# A nanobody against the bacterial S23 ribosomal protein

The target is the S23 ribosomal protein from bacteria, or possibly one domain of it. The site considered here is a largely helical surface that mixes charged, polar and hydrophobic side chains.

Target sequence: MVENKFNFEDLRVYQLVLELVDRIYELTKNWPREEVFGLTNQLRRAIVSILLNIAEGSSRTKKDFKHFLDLARGSLYECIACLQVALNQKYLSREEYQELYSRLQTVSKMISALKRSIK

The binder is a nanobody of 124 residues, which starts as: QVQLVETGGGLVQPGGSLRLSCTASGFILRYHIMNWVRQAPGKGLEWLSGILAVSGRASYADSVKGRFTISRDNAKNTLYLQMNSLQPDDTAVYFCARISPDSFWIDDYIYDYWGQGTQVTVSS

This is the structural model for those sequences.
């Protein structure tokens, strides 16, 4: 067992976002080729950015961590907006959209709770 | 109004099997991290198993690994714990519980909702 595990790897919110990254990459594989540098790229960057902001913030002071959690929430909102466009373009089923929306809501609640816990 | 209701406990002989059920209402079980915990007489709470939201990836305490299996049926909004090779020290009240958003660390177990528990007694 590796003993040099980084702190952020043990955050539940980090693990949930990792699973969402996998899901979004899976779902977007079949989106139209013209979106590779458009909506697909934007959504993939946004979901990964949630993860990166949590990780970077965990390495900083408590005040900075709160700021990075705010940035992570901004990226989460970008994901929701991208998913709504994808739903309207019929790249997602309503069931897929509802799944991702509910999972992102859970992440948002966890980010808010984590931010409130930092004094 | 979130509710969790455990069923399936009872008296069983050593080496026997039971399957516990936990029916959720007021939320979609698949979208939450769910755990099974137990409390033996005179003891504190012991985490047994967890199942991650959506992916359903399971984890187990060393004391039950290989003997217990967590699963869920999303259509029935129901969580299960299959318990095999039961021994007298498995005697306890078994609870299903939902991980709170305030539980920030993967090995820190804060629950926002609990079931009433179901008694499992293993004796000859």
């Amino acid at each position: 067992m590796v003993e040099n595990k980084f702190n952020f790897e043990d955050l539940r919110v980090y693990q949930l976002v990792l699973e969402l990254v996998d899901r979004i990459y899976e779902l977007t594989k079949n989106w139209p080729r013209e979106e590779v540098f458009g909506l697909t790229n934007q959504l993939r960057r946004a979901i990964v950015s949630i993860l990166l902001n949590i990780a970077e913030g965990s390495s900083r002071t408590k005040k900075d961590f709160k700021h990075f959690l705010d940035l992570a929430r901004g990226s989460l909102y970008e994901c929701i907006a991208c998913l709504q466009v994808a739903l309207n373009q019929k790249y997602l089923s309503r069931e897929e959209y509802q799944e991702l929306y509910s999972r992102l809501q859970t992440v948002s609640k966890m980010i808010s709770a984590l931010k409130r816990s930092i004094k | 109004q979130v509710q969790l209701v455990e069923t399936g406990g009872g008296l069983v002989q050593p080496g026997g099997s039971l399957r516990l059920s936990c029916t959720a209402s007021g939320f979609i079980l698949r979208y939450h991290i769910m755990n099974w915990v137990r409390q033996a007489p005179g003891k504190g709470l012991e985490w047994l198993s967890g199942i991650l939201a959506v992916s359903g990836r399971a984890s187990y305490a060393d004391s039950v690994k290989g003997r217990f299996t967590i699963s869920r049926d999303n259509a029935k909004n129901t969580l299960y714990l299959q318990m095999n090779s039961l021994q007298p020290d498995d005697t306890a009240v078994y609870f299903c519980a939902r991980i709170s958003p305030d539980s920030f660390w993967i090995d820190d177990y804060i629950y926002d909702y609990w079931g009433q528990g179901t008694q499992v007694t293993v004796s000859s």

All structures and effects on binding are computed estimates, and none has been tested by experiment. Residues are numbered sequentially along each chain, not by an antibody scheme. Each design makes one substitution in the running best and is compared with it.

## Along the binder's CDR3 loop

Is I to E at position 99 a good or a bad idea for binding? A bad idea: predicted binding drops. A hydrophobic side chain gives way to an acid, but neither this design nor the start has a reliable modelled position on the target, so contacts cannot explain the drop.

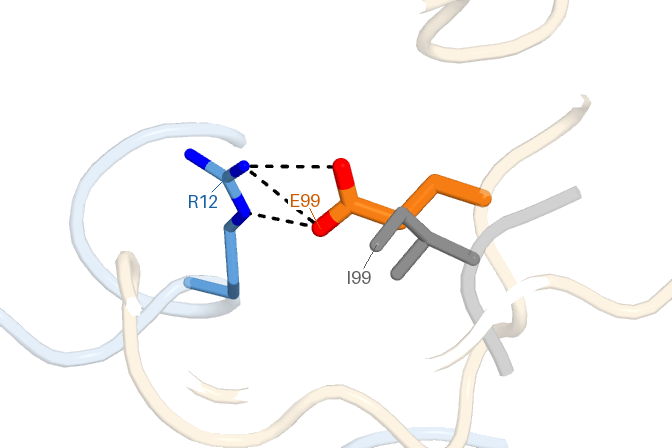
I to E at position 99 near target R12, with the old side chain gray, the new one orange and target residues blue. The close-ups each come from a single predicted structure, whose polar contacts are dashed; the description keeps to bonds found in a majority of the models.

Does W to S at position 105 raise binding? It doesn't; it is predicted to lower it. Serine removes a broad aromatic surface, though with neither version docked reliably, no particular contact can be blamed.

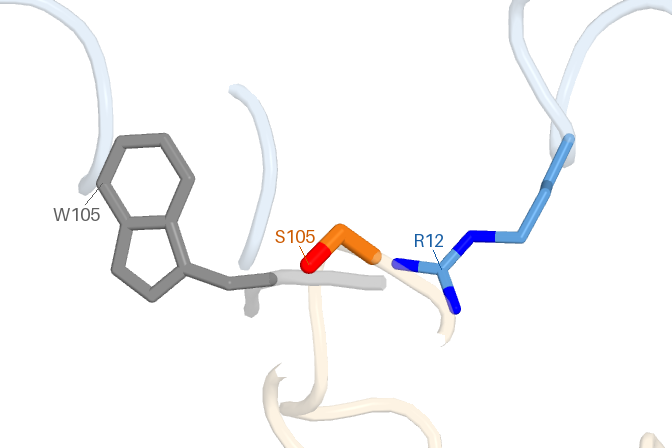
W to S at position 105 near target R12, with the old binder laid onto the new pose.

Does D to W at position 102 reduce the binder's affinity? Yes, computed affinity falls. A small acid becomes a bulky ring, and the binder's placement remains too uncertain to say why that hurts.

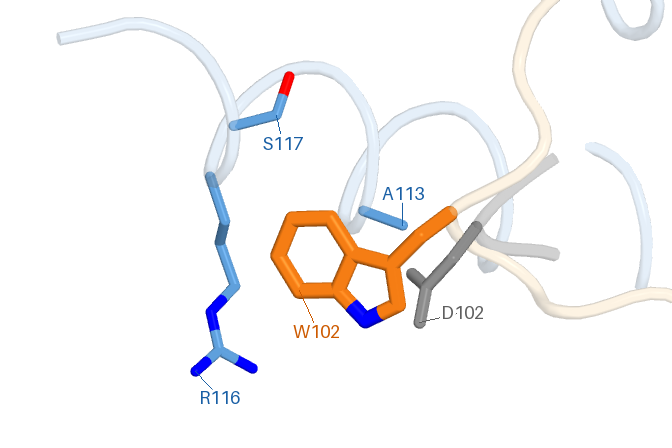
D to W at position 102, with target A113, R116 and S117.

How does I to R at position 106 change binding? It erodes predicted binding. A long, positive side chain replaces a branched hydrophobic one, again without a trustworthy complex to interpret. The start remains the running best.

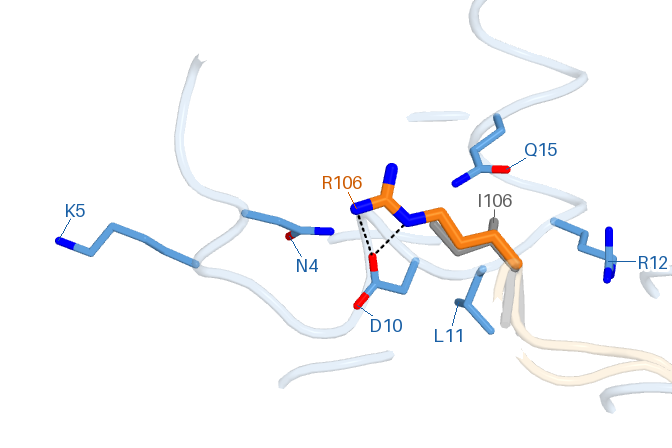
I to R at position 106, with target residues including D10, L11 and R12.

## CDR1 and target R103

Is R to S at position 30 a good or a bad idea? A very good one: predicted affinity rises sharply, and this design becomes the running best. The previously unsettled binder now takes a defined position, with the backbone of its S30 hydrogen-bonded to target R103. An arginine here plausibly crowds or repels R103, whereas a small, neutral serine lets the backbone approach.

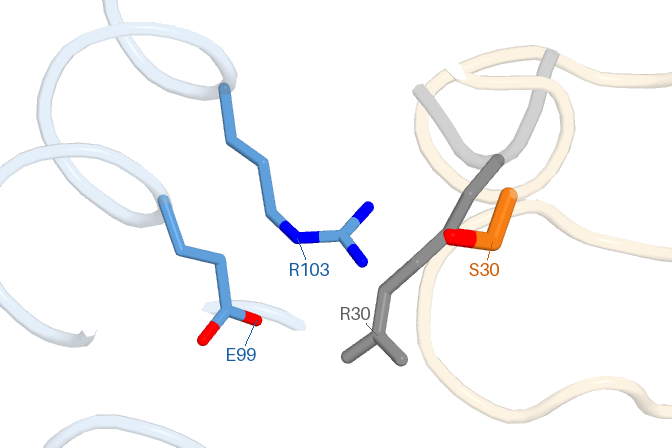
R to S at position 30, with target E99 and R103.

## CDR3 around target R12

Does I to E at position 106 strengthen binding? It doesn't; modelled binding falls steeply. Binder I106 lies against target D10 and R12, and its backbone hydrogen-bonds to both. With glutamate, the binder no longer settles reliably on the target. Repulsion from the acidic D10 and the loss of hydrophobic contact are likely causes.

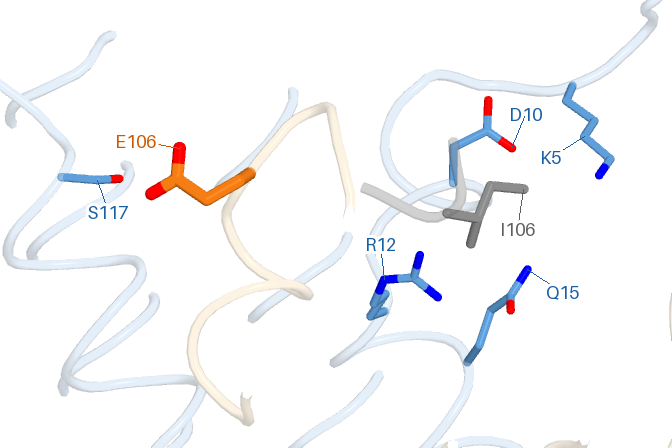
I to E at position 106 near target D10 and R12, with the variant laid onto the earlier design's pose.

Does F to L at position 104 reduce affinity? No, it raises predicted affinity, and L104 joins S30 in the running best. Binder F104 touches target A113, L114 and S117. Leucine keeps the first two contacts and the main-chain hydrogen bond with target R12, while binder D102 gains a salt bridge to target R116. The smaller hydrophobic side chain may let the loop sit more comfortably against the helix.

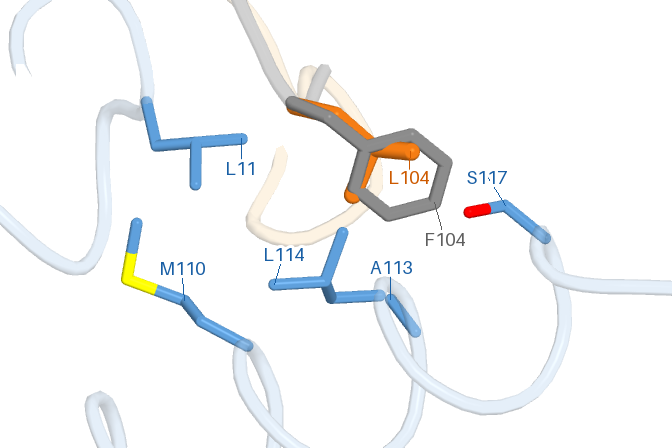
F to L at position 104, with target residues including A113, L114 and S117.

## CDR1 and CDR2 against the helices

What does Y to H at position 31 do to binding? It leaves predicted binding about as is, so the running best keeps tyrosine. In CDR1, Y31 rests against target E99, S102 and R103. Histidine still meets E99 and R103 and forms a hydrogen bond to S102, apparently an even trade.

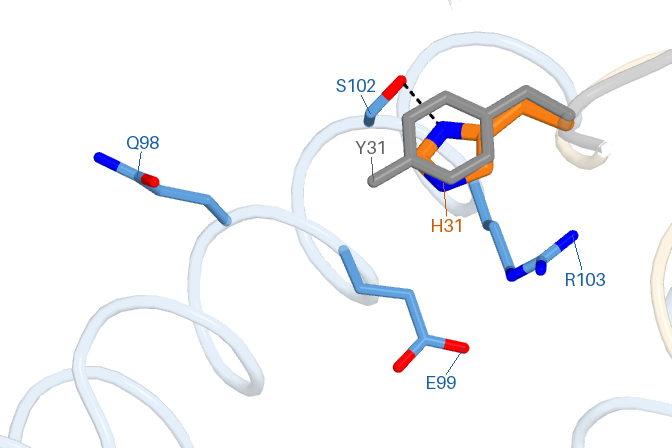
Y to H at position 31, with target Q98, E99, S102 and R103.

Is V to D at position 54 good or bad for binding? Bad: expected binding drops. In CDR2, V54 nestles among target E19, L20, R23 and R103. Aspartate makes a salt bridge to R103 and a backbone hydrogen bond to E19, but gives up L20 and R23 and brings its negative charge close to target E99.

Although binder I33 gains contact with target L16, binder S30 and S55 lose their backbone hydrogen bonds to the target, and binder I106 no longer leans on target R12. The new salt bridge seems too little to pay for the repulsion and the disturbed fit.

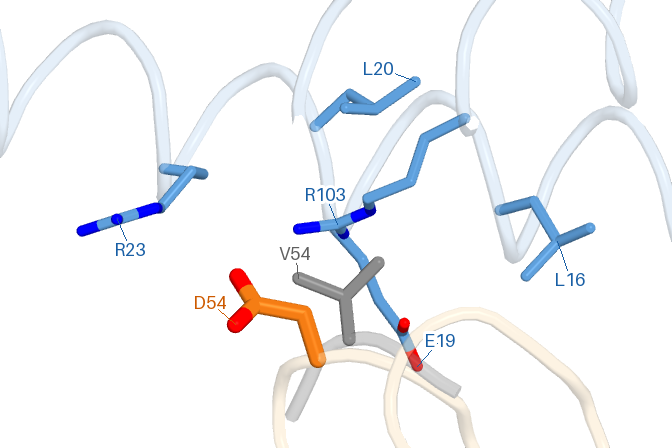
V to D at position 54, with target L16, E19, L20, R23 and R103.

## CDR3 beside target D10

Does I to Y at position 106 improve binding? It doesn't; computed binding is weaker. Tyrosine preserves the backbone hydrogen bonds to target D10 and R12 and still touches D10, but it reaches target V2 and stops resting against R12. The compact isoleucine appears to fit this spot better than a long ring.

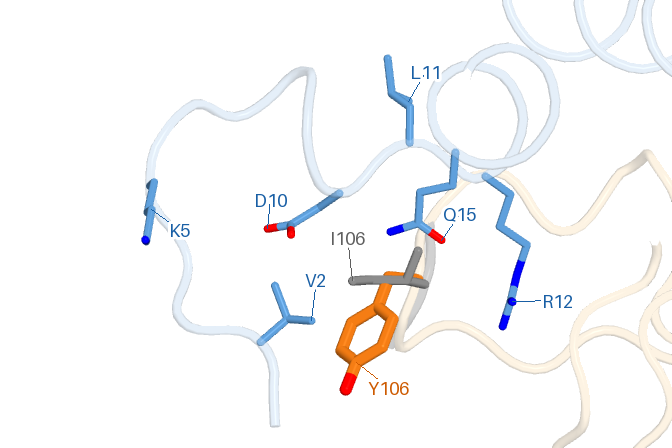
I to Y at position 106, with target residues including V2, D10 and R12.

Does I to R at position 106 reduce affinity now that the binder carries S30 and L104? Yes, it greatly reduces predicted affinity. Where isoleucine holds target D10 and R12, arginine makes no lasting contact. The binder shifts, and its S55 loses a hydrogen bond to target E19. Repulsion from R12 may contribute: with an acid and a base side by side on the target, either charge at this position would face a like-charged neighbor.

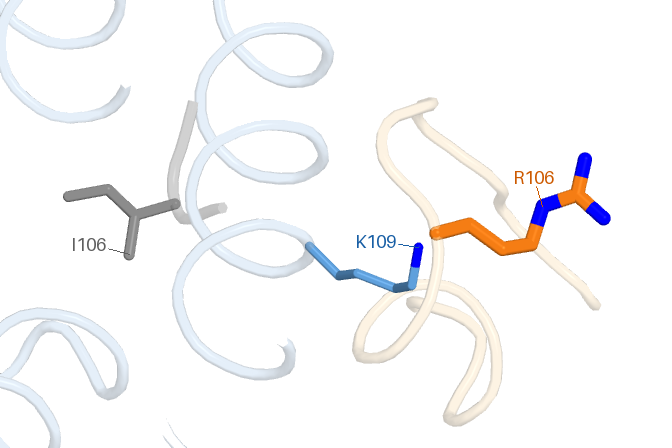
I to R at position 106, with target K109 and the old binder laid onto the new pose.

## The helix bearing target S102 and R103

How does V to Y at position 54 affect binding? It weakens modelled binding. Tyrosine keeps contact with target R103 and hydrogen-bonds to target T106 and the backbone of S102, but abandons valine's contacts with E19, L20 and R23. Binder R57 gains a salt bridge to target E19.

Meanwhile, binder S30 loses its hydrogen bond to target R103, and binder Y31 parts from target E99 and R103. The large ring probably makes its new bonds at CDR1's expense.

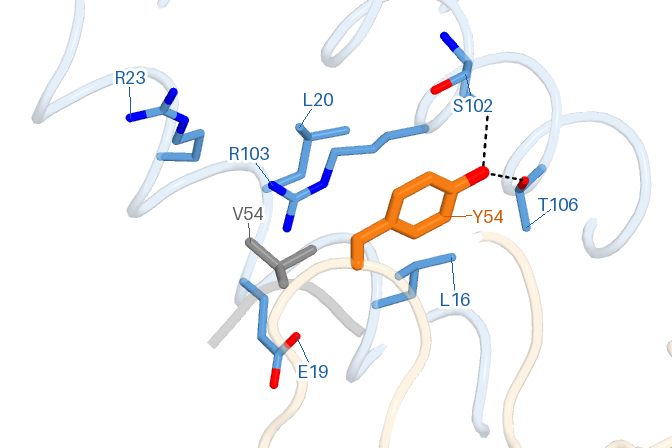
V to Y at position 54, with target residues including E19, S102, R103 and T106.

Is Y to V at position 31 a good or a bad idea? Neither, really. Predicted binding holds about steady, and tyrosine stays. Valine retains the contacts with target S102 and R103 but not E99, which suggests that neither a ring nor the E99 contact is essential here.

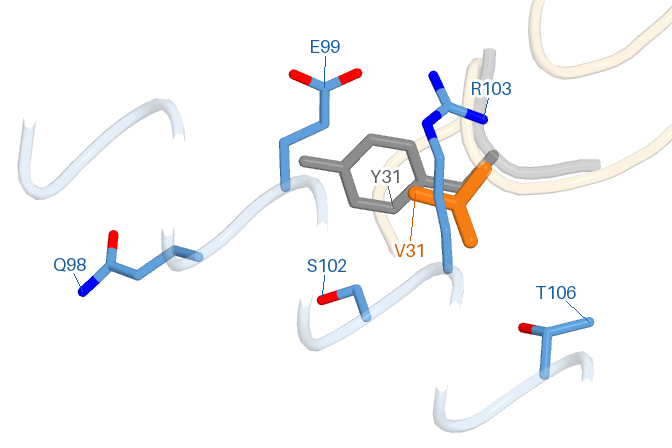
Y to V at position 31, with target residues including E99, S102 and R103.

## Hydrophobic patches facing CDR3 and CDR2

Does L to Y at position 104 raise binding? It doesn't; predicted binding is far lower. Tyrosine keeps leucine's contacts with target R12, A113 and L114 and adds S117, while binder P101 gains contact with target M110. These contacts do not explain so large a loss. Both aromatic residues tried here reach S117 and trail leucine, so a ring may be too bulky, and tyrosine's hydroxyl may also be costly to bury.

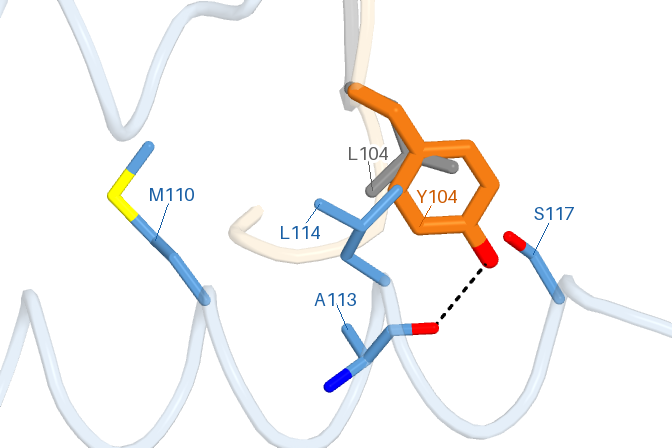
L to Y at position 104, with target M110, A113, L114 and S117.

Does A to P at position 53 reduce affinity? No, computed affinity rises, and proline enters the running best. In CDR2, A53 only grazes target E19 and R103, whereas proline sits against target L16. Binder I33 also reaches L16 and binder L52 meets target Q15, although binder V54 lets go of target L20. Proline adds nonpolar surface and restricts the backbone, which may hold the loop in a shape suited to this helix.

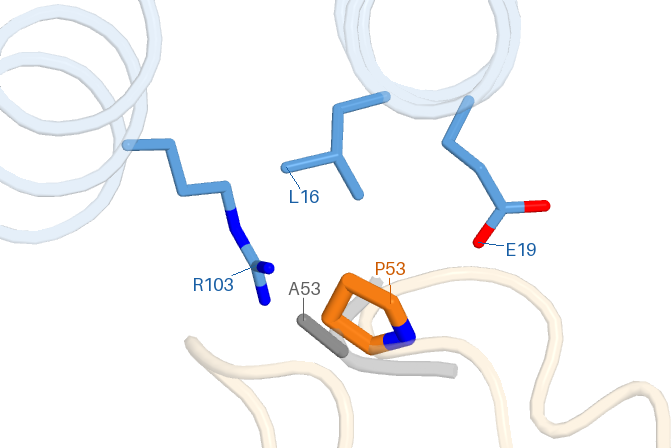
A to P at position 53, with target L16, E19 and R103.

How does S to V at position 100 change binding? It severely erodes predicted binding. In CDR3, S100 merely brushes target M110, yet with valine the binder has no dependable placement. That slight contact cannot account for the result; perhaps the branched side chain distorts the loop itself.

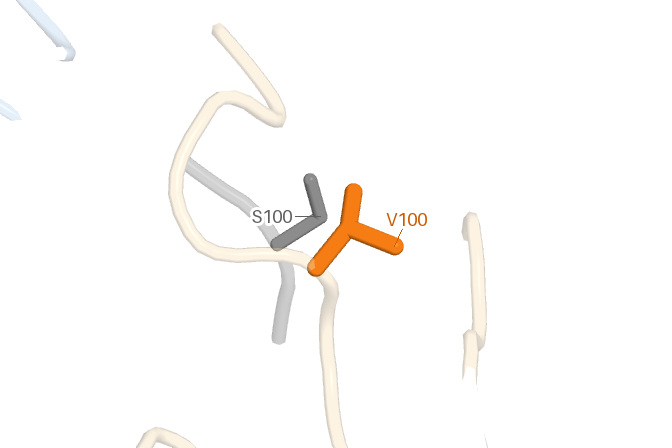
S to V at position 100, with no target residue close enough to be drawn.

## The interface as a whole

The best design overall combines R to S at position 30, A to P at position 53 and F to L at position 104. It has a confidently modelled interface and is predicted to bind far better than the start.

Its sequence is: QVQLVETGGGLVQPGGSLRLSCTASGFILSYHIMNWVRQAPGKGLEWLSGILPVSGRASYADSVKGRFTISRDNAKNTLYLQMNSLQPDDTAVYFCARISPDSLWIDDYIYDYWGQGTQVTVSS

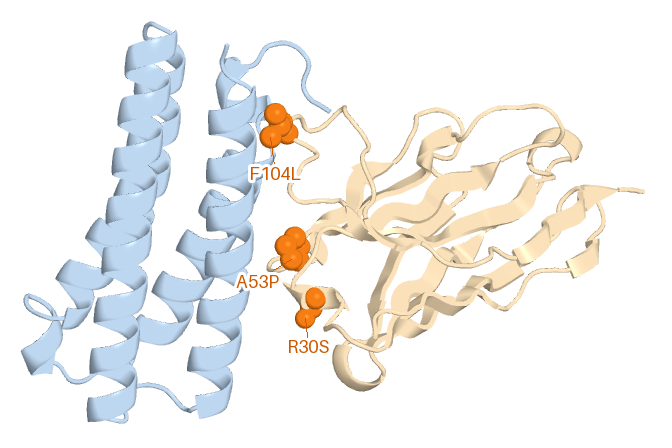
The whole final complex, with the target pale blue, the binder pale orange and the side chains that differ from the start as orange spheres.

What does this target want from a binder? The predictions favor a CDR3 whose backbone hydrogen-bonds along target D10 and R12, using binder L104, W105, I106 and D108. They prefer aliphatic side chains at two of these positions: leucine at 104 against target A113 and L114, and isoleucine at 106 against D10 and R12. Binder W105 covers target D10 and L11, binder I99 and S103 engage R12, and binder D102 pairs with target R116. The substitutions at 99, 102 and 105 support keeping those residues, though they were tried only in a binder of uncertain placement.

In CDR2, the predictions favor proline at 53 against target L16 and a compact, nonpolar valine at 54, with S55 hydrogen-bonding to target E19. In CDR1, they favor a small, neutral serine at 30 beside target R103, while position 31 accepts tyrosine, histidine or valine about equally. They argue against arginine at 30, aspartate or tyrosine at 54, valine in place of the small serine at 100, an aromatic ring at 104, and tyrosine or either charge at 106.